The target is a type II toxin-antitoxin system RelE/ParE family toxin from Pasteurellaceae.

Target sequence: MKNWSTNFIPKPVELSLRAQNNINAILDSVYQYTSFVSTPQKLMQEFTVAFERIGLLPKGGRLQDDGTRMTFCRHYRIIYKEFDDKIVIVTVVHSKRRYPQPE

Starting nanobody (VHH), numbered sequentially like the target: QVQLQESGGGLVQPGGSLRLSCAASGLYLFLFPASWYRQAPGKERELVATTSSFSGSTQYADSVKGRFTISRDNAKNTVSLQMNSLKPEDTAVYYCNLRFVSGDDVEHYWGQGTQVTVSS

The structures and effects described here are computed predictions and have not been checked by experiment.

## L27I

Replacing the binder's L27, in CDR1, with isoleucine is predicted to diminish binding. The leucine only grazes target N24, and the variant cannot be placed reliably on the target. So marginal a contact does not explain the result, though isoleucine branches closer to the backbone and may disturb the loop's shape.

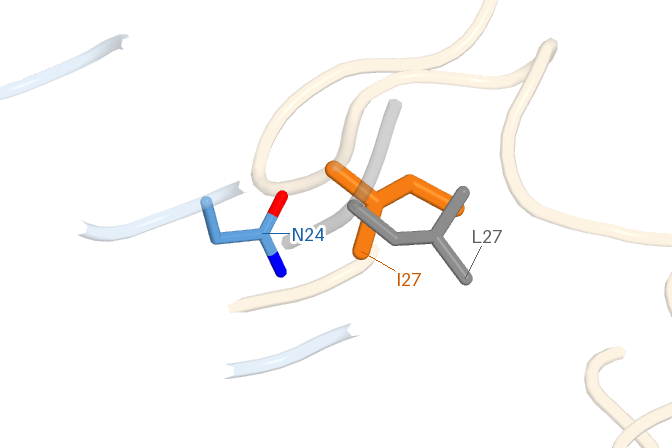
L27I beside target N24, with the old side chain in gray, the new one in orange and target residues in blue. Only one of the repeated predictions is pictured each time, with dashes for its possible hydrogen bonds; some don't hold up in repeat predictions, and the text doesn't count them.

## Y28L

The predicted effect of Y28L, in CDR1, is strongly negative. The binder's tyrosine lies against target N24, L27 and M44 and hydrogen bonds to target D28. With leucine, no dependable binding arrangement emerges. Leucine is shorter and has neither a ring nor a polar group, so it probably cannot serve both the hydrophobic and the polar parts of this helical surface.

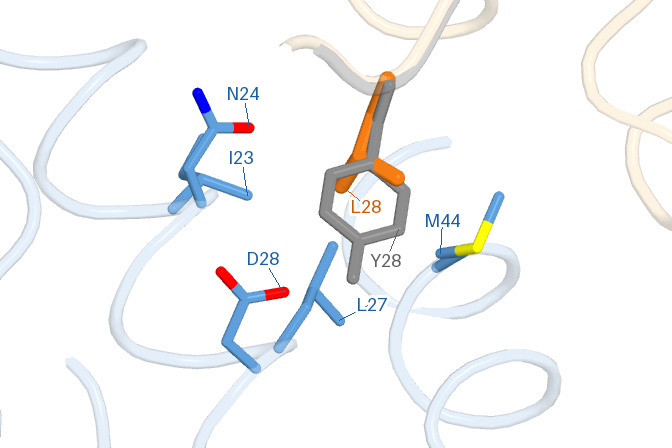
The Y28L variant laid onto the earlier design's pose, with target I23, N24, L27, D28 and M44.

## F100W

In CDR3, F100W is expected to diminish binding. The binder's phenylalanine rests against target Q20, while the tryptophan variant's position on the target is uncertain. Both residues are aromatic, so the larger double ring may simply fit less well here.

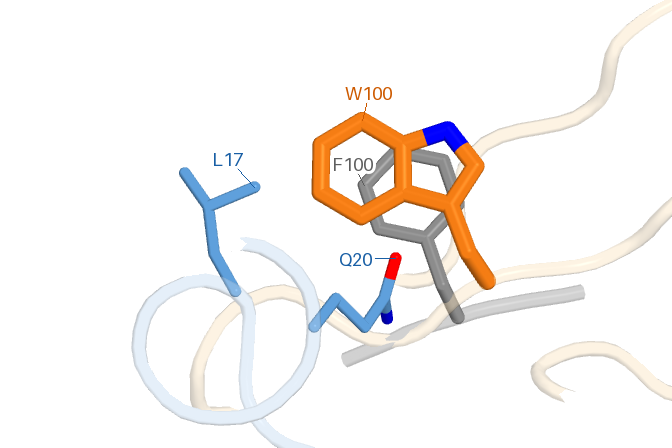
F100W with target L17 and Q20.

## R99E

Reversing a CDR3 charge with R99E is predicted to diminish binding sharply. The binder's arginine forms a salt bridge with target E14, and the glutamate variant has no reliable placement. The likely cause is that the replacement removes this attraction and brings like charges together.

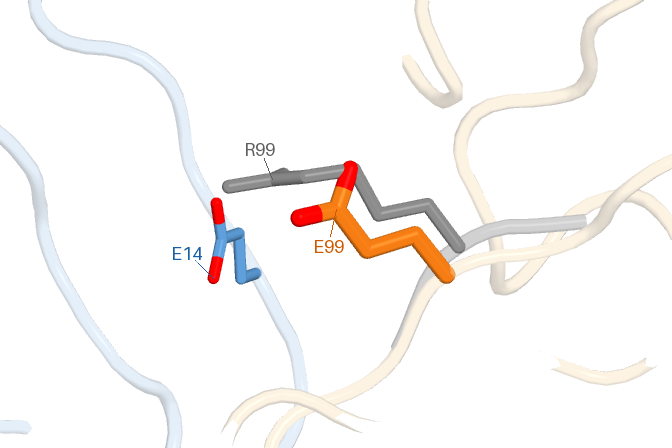
R99E with target E14.

## F30L

For F30L, in CDR1, the predicted effect is large and negative. The binder's phenylalanine sits against target L27 and M44, and with leucine the modelled complex becomes uncertain. Leucine is also hydrophobic, which suggests that this patch needs the reach or flat face of the ring as well.

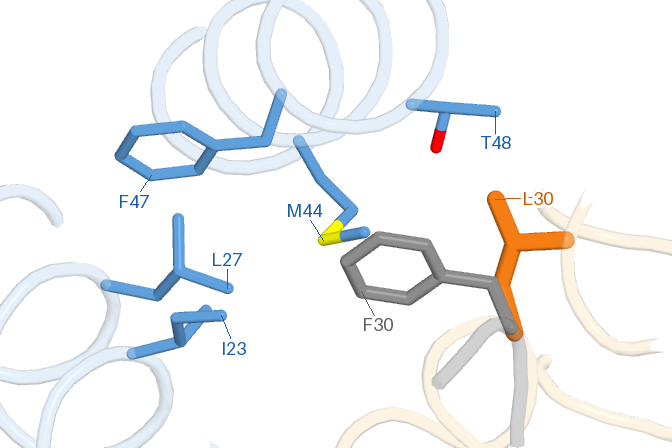
F30L with target I23, L27, M44, F47 and T48.

## R99I

The CDR3 replacement R99I is predicted to diminish binding greatly. Isoleucine cannot keep the salt bridge to target E14, and the variant finds no convincing position. Since a neutral residue fares badly as well as an acidic one, repulsion alone is an unlikely explanation for R99E. The arginine itself appears to matter.

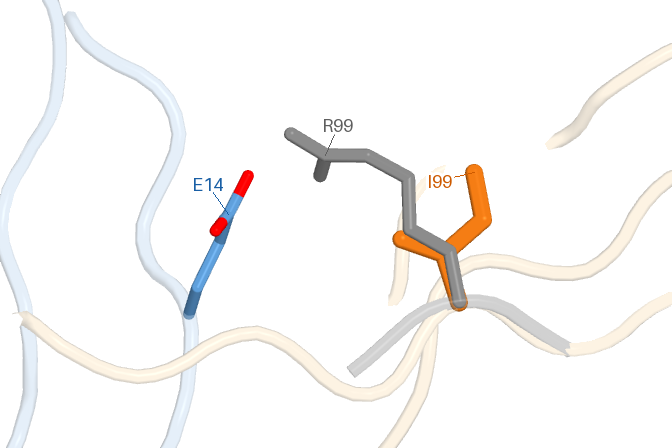
The R99I variant laid onto the earlier design's pose, with target E14.

## V101G

Removing a CDR3 side chain with V101G is predicted to boost binding greatly. The binder's valine touches target E14 and makes a backbone-to-backbone hydrogen bond with target L17. Glycine instead uses its backbone to hydrogen bond to target Q20.

CDR1 adjusts too. Binder Y28 loses its hydrogen bond to target D28 and gains a backbone one to target N24. Binder L31 gains a backbone hydrogen bond to Q20 and contact with N24. Glycine's small size and flexibility plausibly let both loops settle against the helix bearing Q20 and N24. This variant becomes the best design so far, and G101 is carried forward.

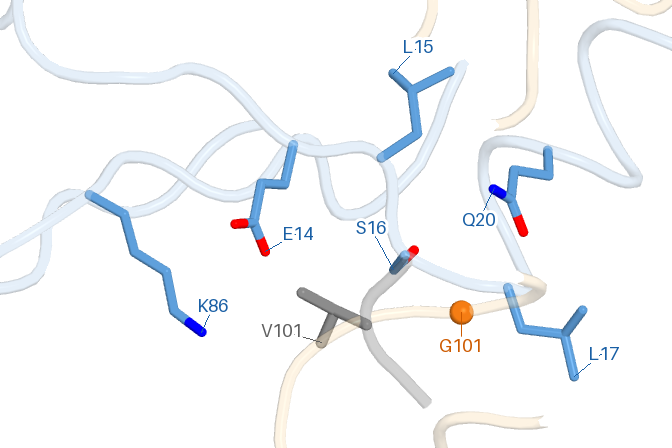
V101G with target E14, L15, S16, L17, Q20 and K86.

## S102D

S102D, in CDR3, has a strongly negative predicted effect. In the best design so far, the binder's serine hydrogen bonds to target E14. The aspartate variant cannot be positioned with any certainty, probably because it swaps a hydrogen bond donor for a negative charge beside the glutamate.

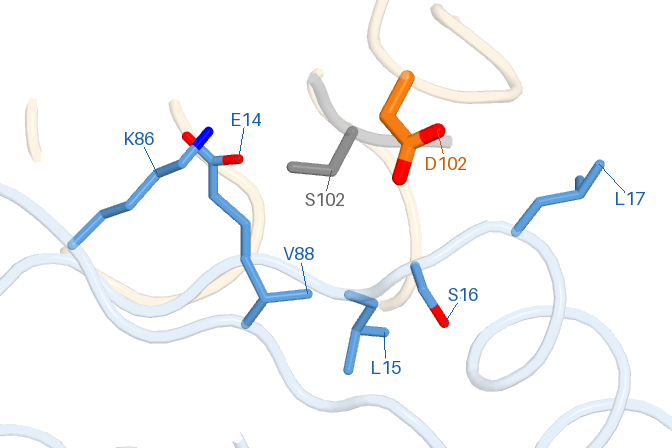
S102D with target E14, L15, S16, L17, K86 and V88.

## F30P

Proline in CDR1, through F30P, is expected to diminish binding severely. The binder gives up the ring that meets target L27 and M44, and no trustworthy arrangement results. Proline also restricts the backbone, but leucine fared badly too, so loss of the aromatic side chain may be explanation enough.

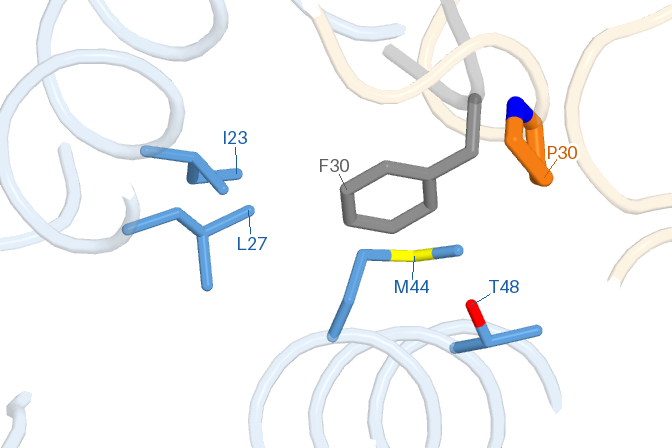
F30P with target I23, L27, M44 and T48.

## F32N

The CDR1 replacement F32N is predicted to diminish binding substantially. The binder's phenylalanine lies against target Q20, whereas asparagine hydrogen bonds to it. Binder L31 and F100 gain contact with Q20, and binder Y28 trades close contact with target D28 for a hydrogen bond. However, Y28 loses its backbone hydrogen bond to target N24, and L31 loses contact with N24. The new interactions apparently do not make up for the missing ring and the looser hold on N24.

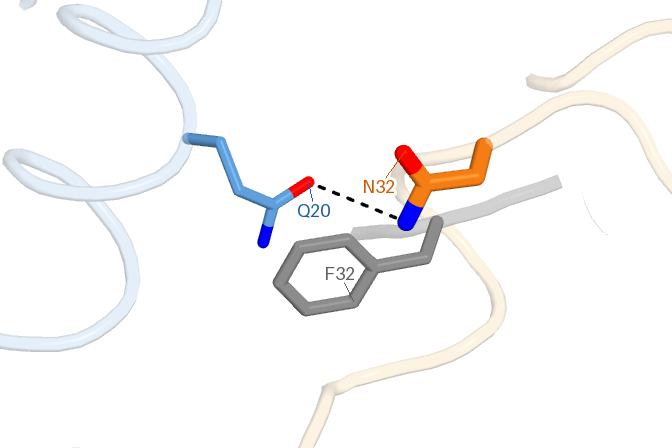
F32N with target Q20.

## F100Q

With F100Q, in CDR3, the predicted effect is negative. In the best design so far, the binder's phenylalanine contacts target L17. Glutamine keeps that contact, and binder Y28 gains a hydrogen bond to target D28, so the contacts offer no clear explanation. A polar amide may be a poorer partner for leucine. Taken with F100W, this suggests that both size and hydrophobicity matter.

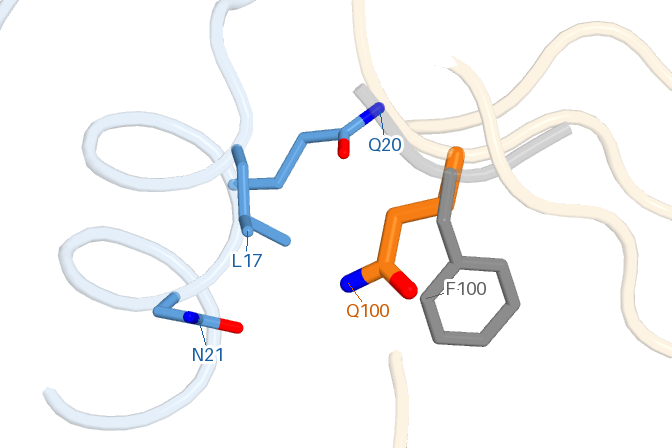
F100Q with target L17, Q20 and N21.

## G101Y

Introducing a large CDR3 side chain with G101Y is predicted to diminish binding sharply. Tyrosine touches target E14 and K86, hydrogen bonds to K86, and pairs its backbone with those of target L15 and L17. Binder Y28 also gains contact with target Y31 and a hydrogen bond to target D28.

In exchange, the backbone hydrogen bonds from binder G101 and L31 to target Q20 disappear, as does the one from Y28 to target N24. L31 also loses contact with N24. The fit along this helix seems to count for more than the added contacts.

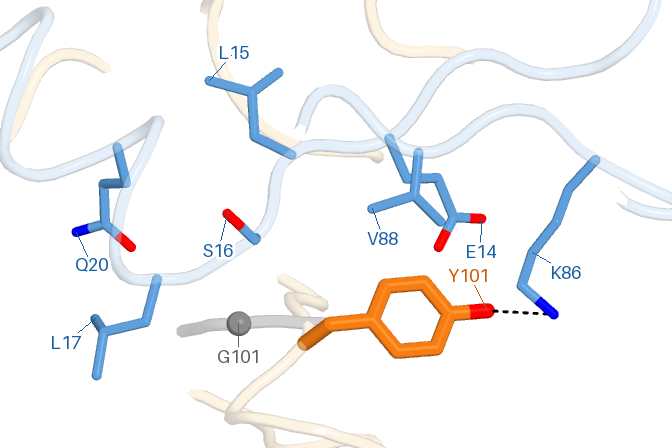
G101Y with target E14, L15, S16, L17, Q20, K86 and V88.

## G101I

At the same position, G101I is expected to diminish binding. Like the original valine, isoleucine touches target E14 and bonds to the backbone of target L17. The backbone hydrogen bonds to target Q20 and N24 are again lost, and binder Y28 exchanges close contact with target D28 for a hydrogen bond. Every side chain tried here fares worse than glycine, which supports the idea that bulk alters how the loops sit.

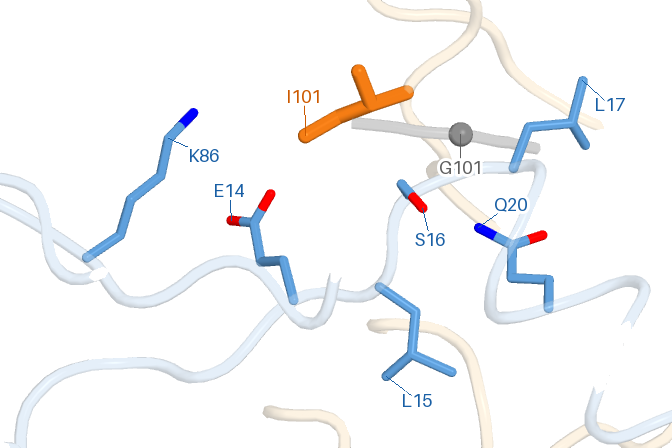
G101I with target E14, L15, S16, L17, Q20 and K86.

## G103D

Further along CDR3, G103D has a negative predicted effect. The binder's glycine only brushes target E14 and K86, while aspartate forms a salt bridge with K86. That gain does not account for the outcome. Reduced loop flexibility or repulsion from nearby E14 may outweigh it.

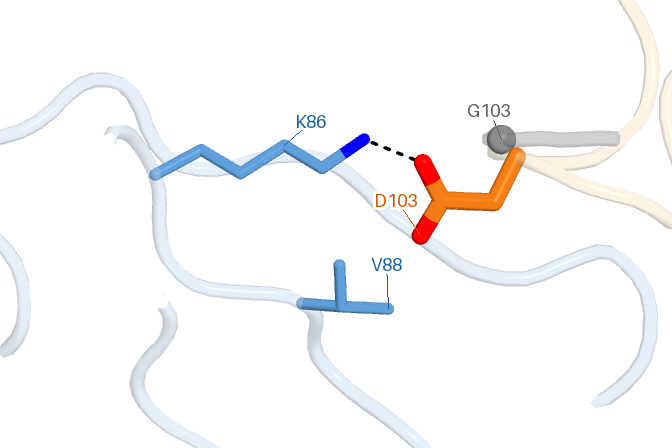
G103D with target K86 and V88.

## Y28W

Enlarging the CDR1 ring with Y28W is predicted to boost binding. Tryptophan keeps the tyrosine's backbone hydrogen bond to target N24 and its contacts with target N24, L27 and M44. It also reaches target Y31 and P40, and hydrogen bonds to target D28 in place of the backbone of target L27. Binder L31 gains contact with target Q20, while binder F30 loses contact with target L27.

Together with Y28L, this suggests that the site prefers a broad aromatic surface with a hydrogen bond donor. The variant, carrying W28 and G101, is now the best design so far.

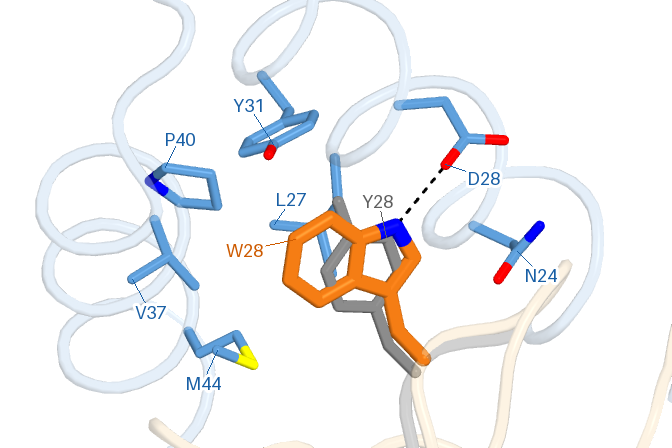
Y28W with target N24, L27, D28, Y31, V37, P40 and M44.

## F32Y

The predicted effect of F32Y, in CDR1, is positive. The binder's ring stays against target Q20, and the tyrosine adds a hydrogen bond to target N24, presumably through its hydroxyl. Unlike F32N, this replacement supplies a polar group while keeping the aromatic contact, which probably explains the difference. Y32 is kept.

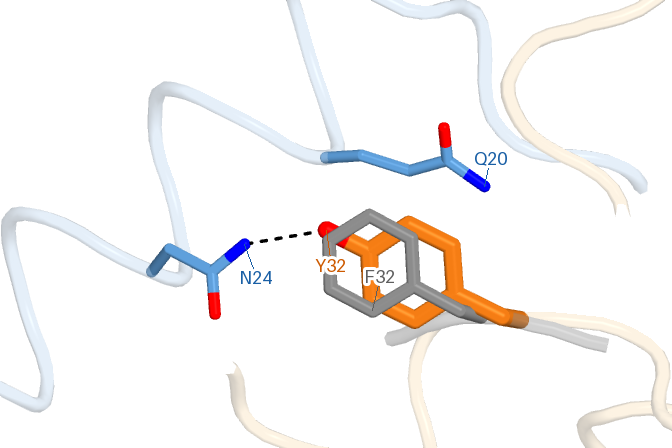
F32Y with target Q20 and N24.

## What the predictions favor

The best design overall combines Y28W, F32Y and V101G. It is predicted to bind far better than the starting nanobody, and its interface is modelled with confidence.

Final sequence: QVQLQESGGGLVQPGGSLRLSCAASGLWLFLYPASWYRQAPGKERELVATTSSFSGSTQYADSVKGRFTISRDNAKNTVSLQMNSLKPEDTAVYYCNLRFGSGDDVEHYWGQGTQVTVSS

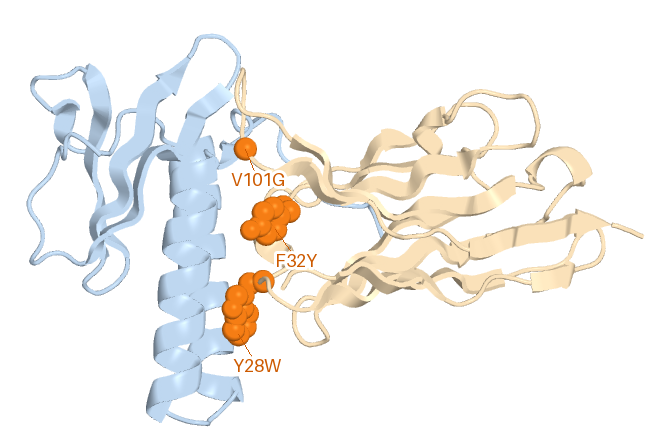
The whole final complex, with the target in pale blue, the binder in pale orange and the side chains that differ from the start as orange spheres.

In CDR1, the predictions favor aromatic side chains against the target's helices. Binder position 28 does best with tryptophan, which spans target L27, Y31, P40 and M44 and hydrogen bonds to N24 and D28. Position 30 prefers phenylalanine against target M44, and position 32 prefers tyrosine, which engages both Q20 and N24. Leucine remains the choice at binder position 27. Binder L31 and the CDR2 residue F54 both contact target L15, with F54 also meeting T48 and F51, but neither was varied.

In CDR3, the predictions favor a positive charge at binder position 99 and a neutral hydrogen bond donor at 102, both facing target E14. They also favor phenylalanine at 100, against target L17, and glycine at 101, where the backbone bonds to target Q20.

The changes to avoid are removing the CDR1 rings or R99, placing acidic residues near target E14, and adding bulk at binder position 101. An extra hydrogen bond or salt bridge is not enough in itself, especially when it costs the backbone hydrogen bonds to target Q20 and N24.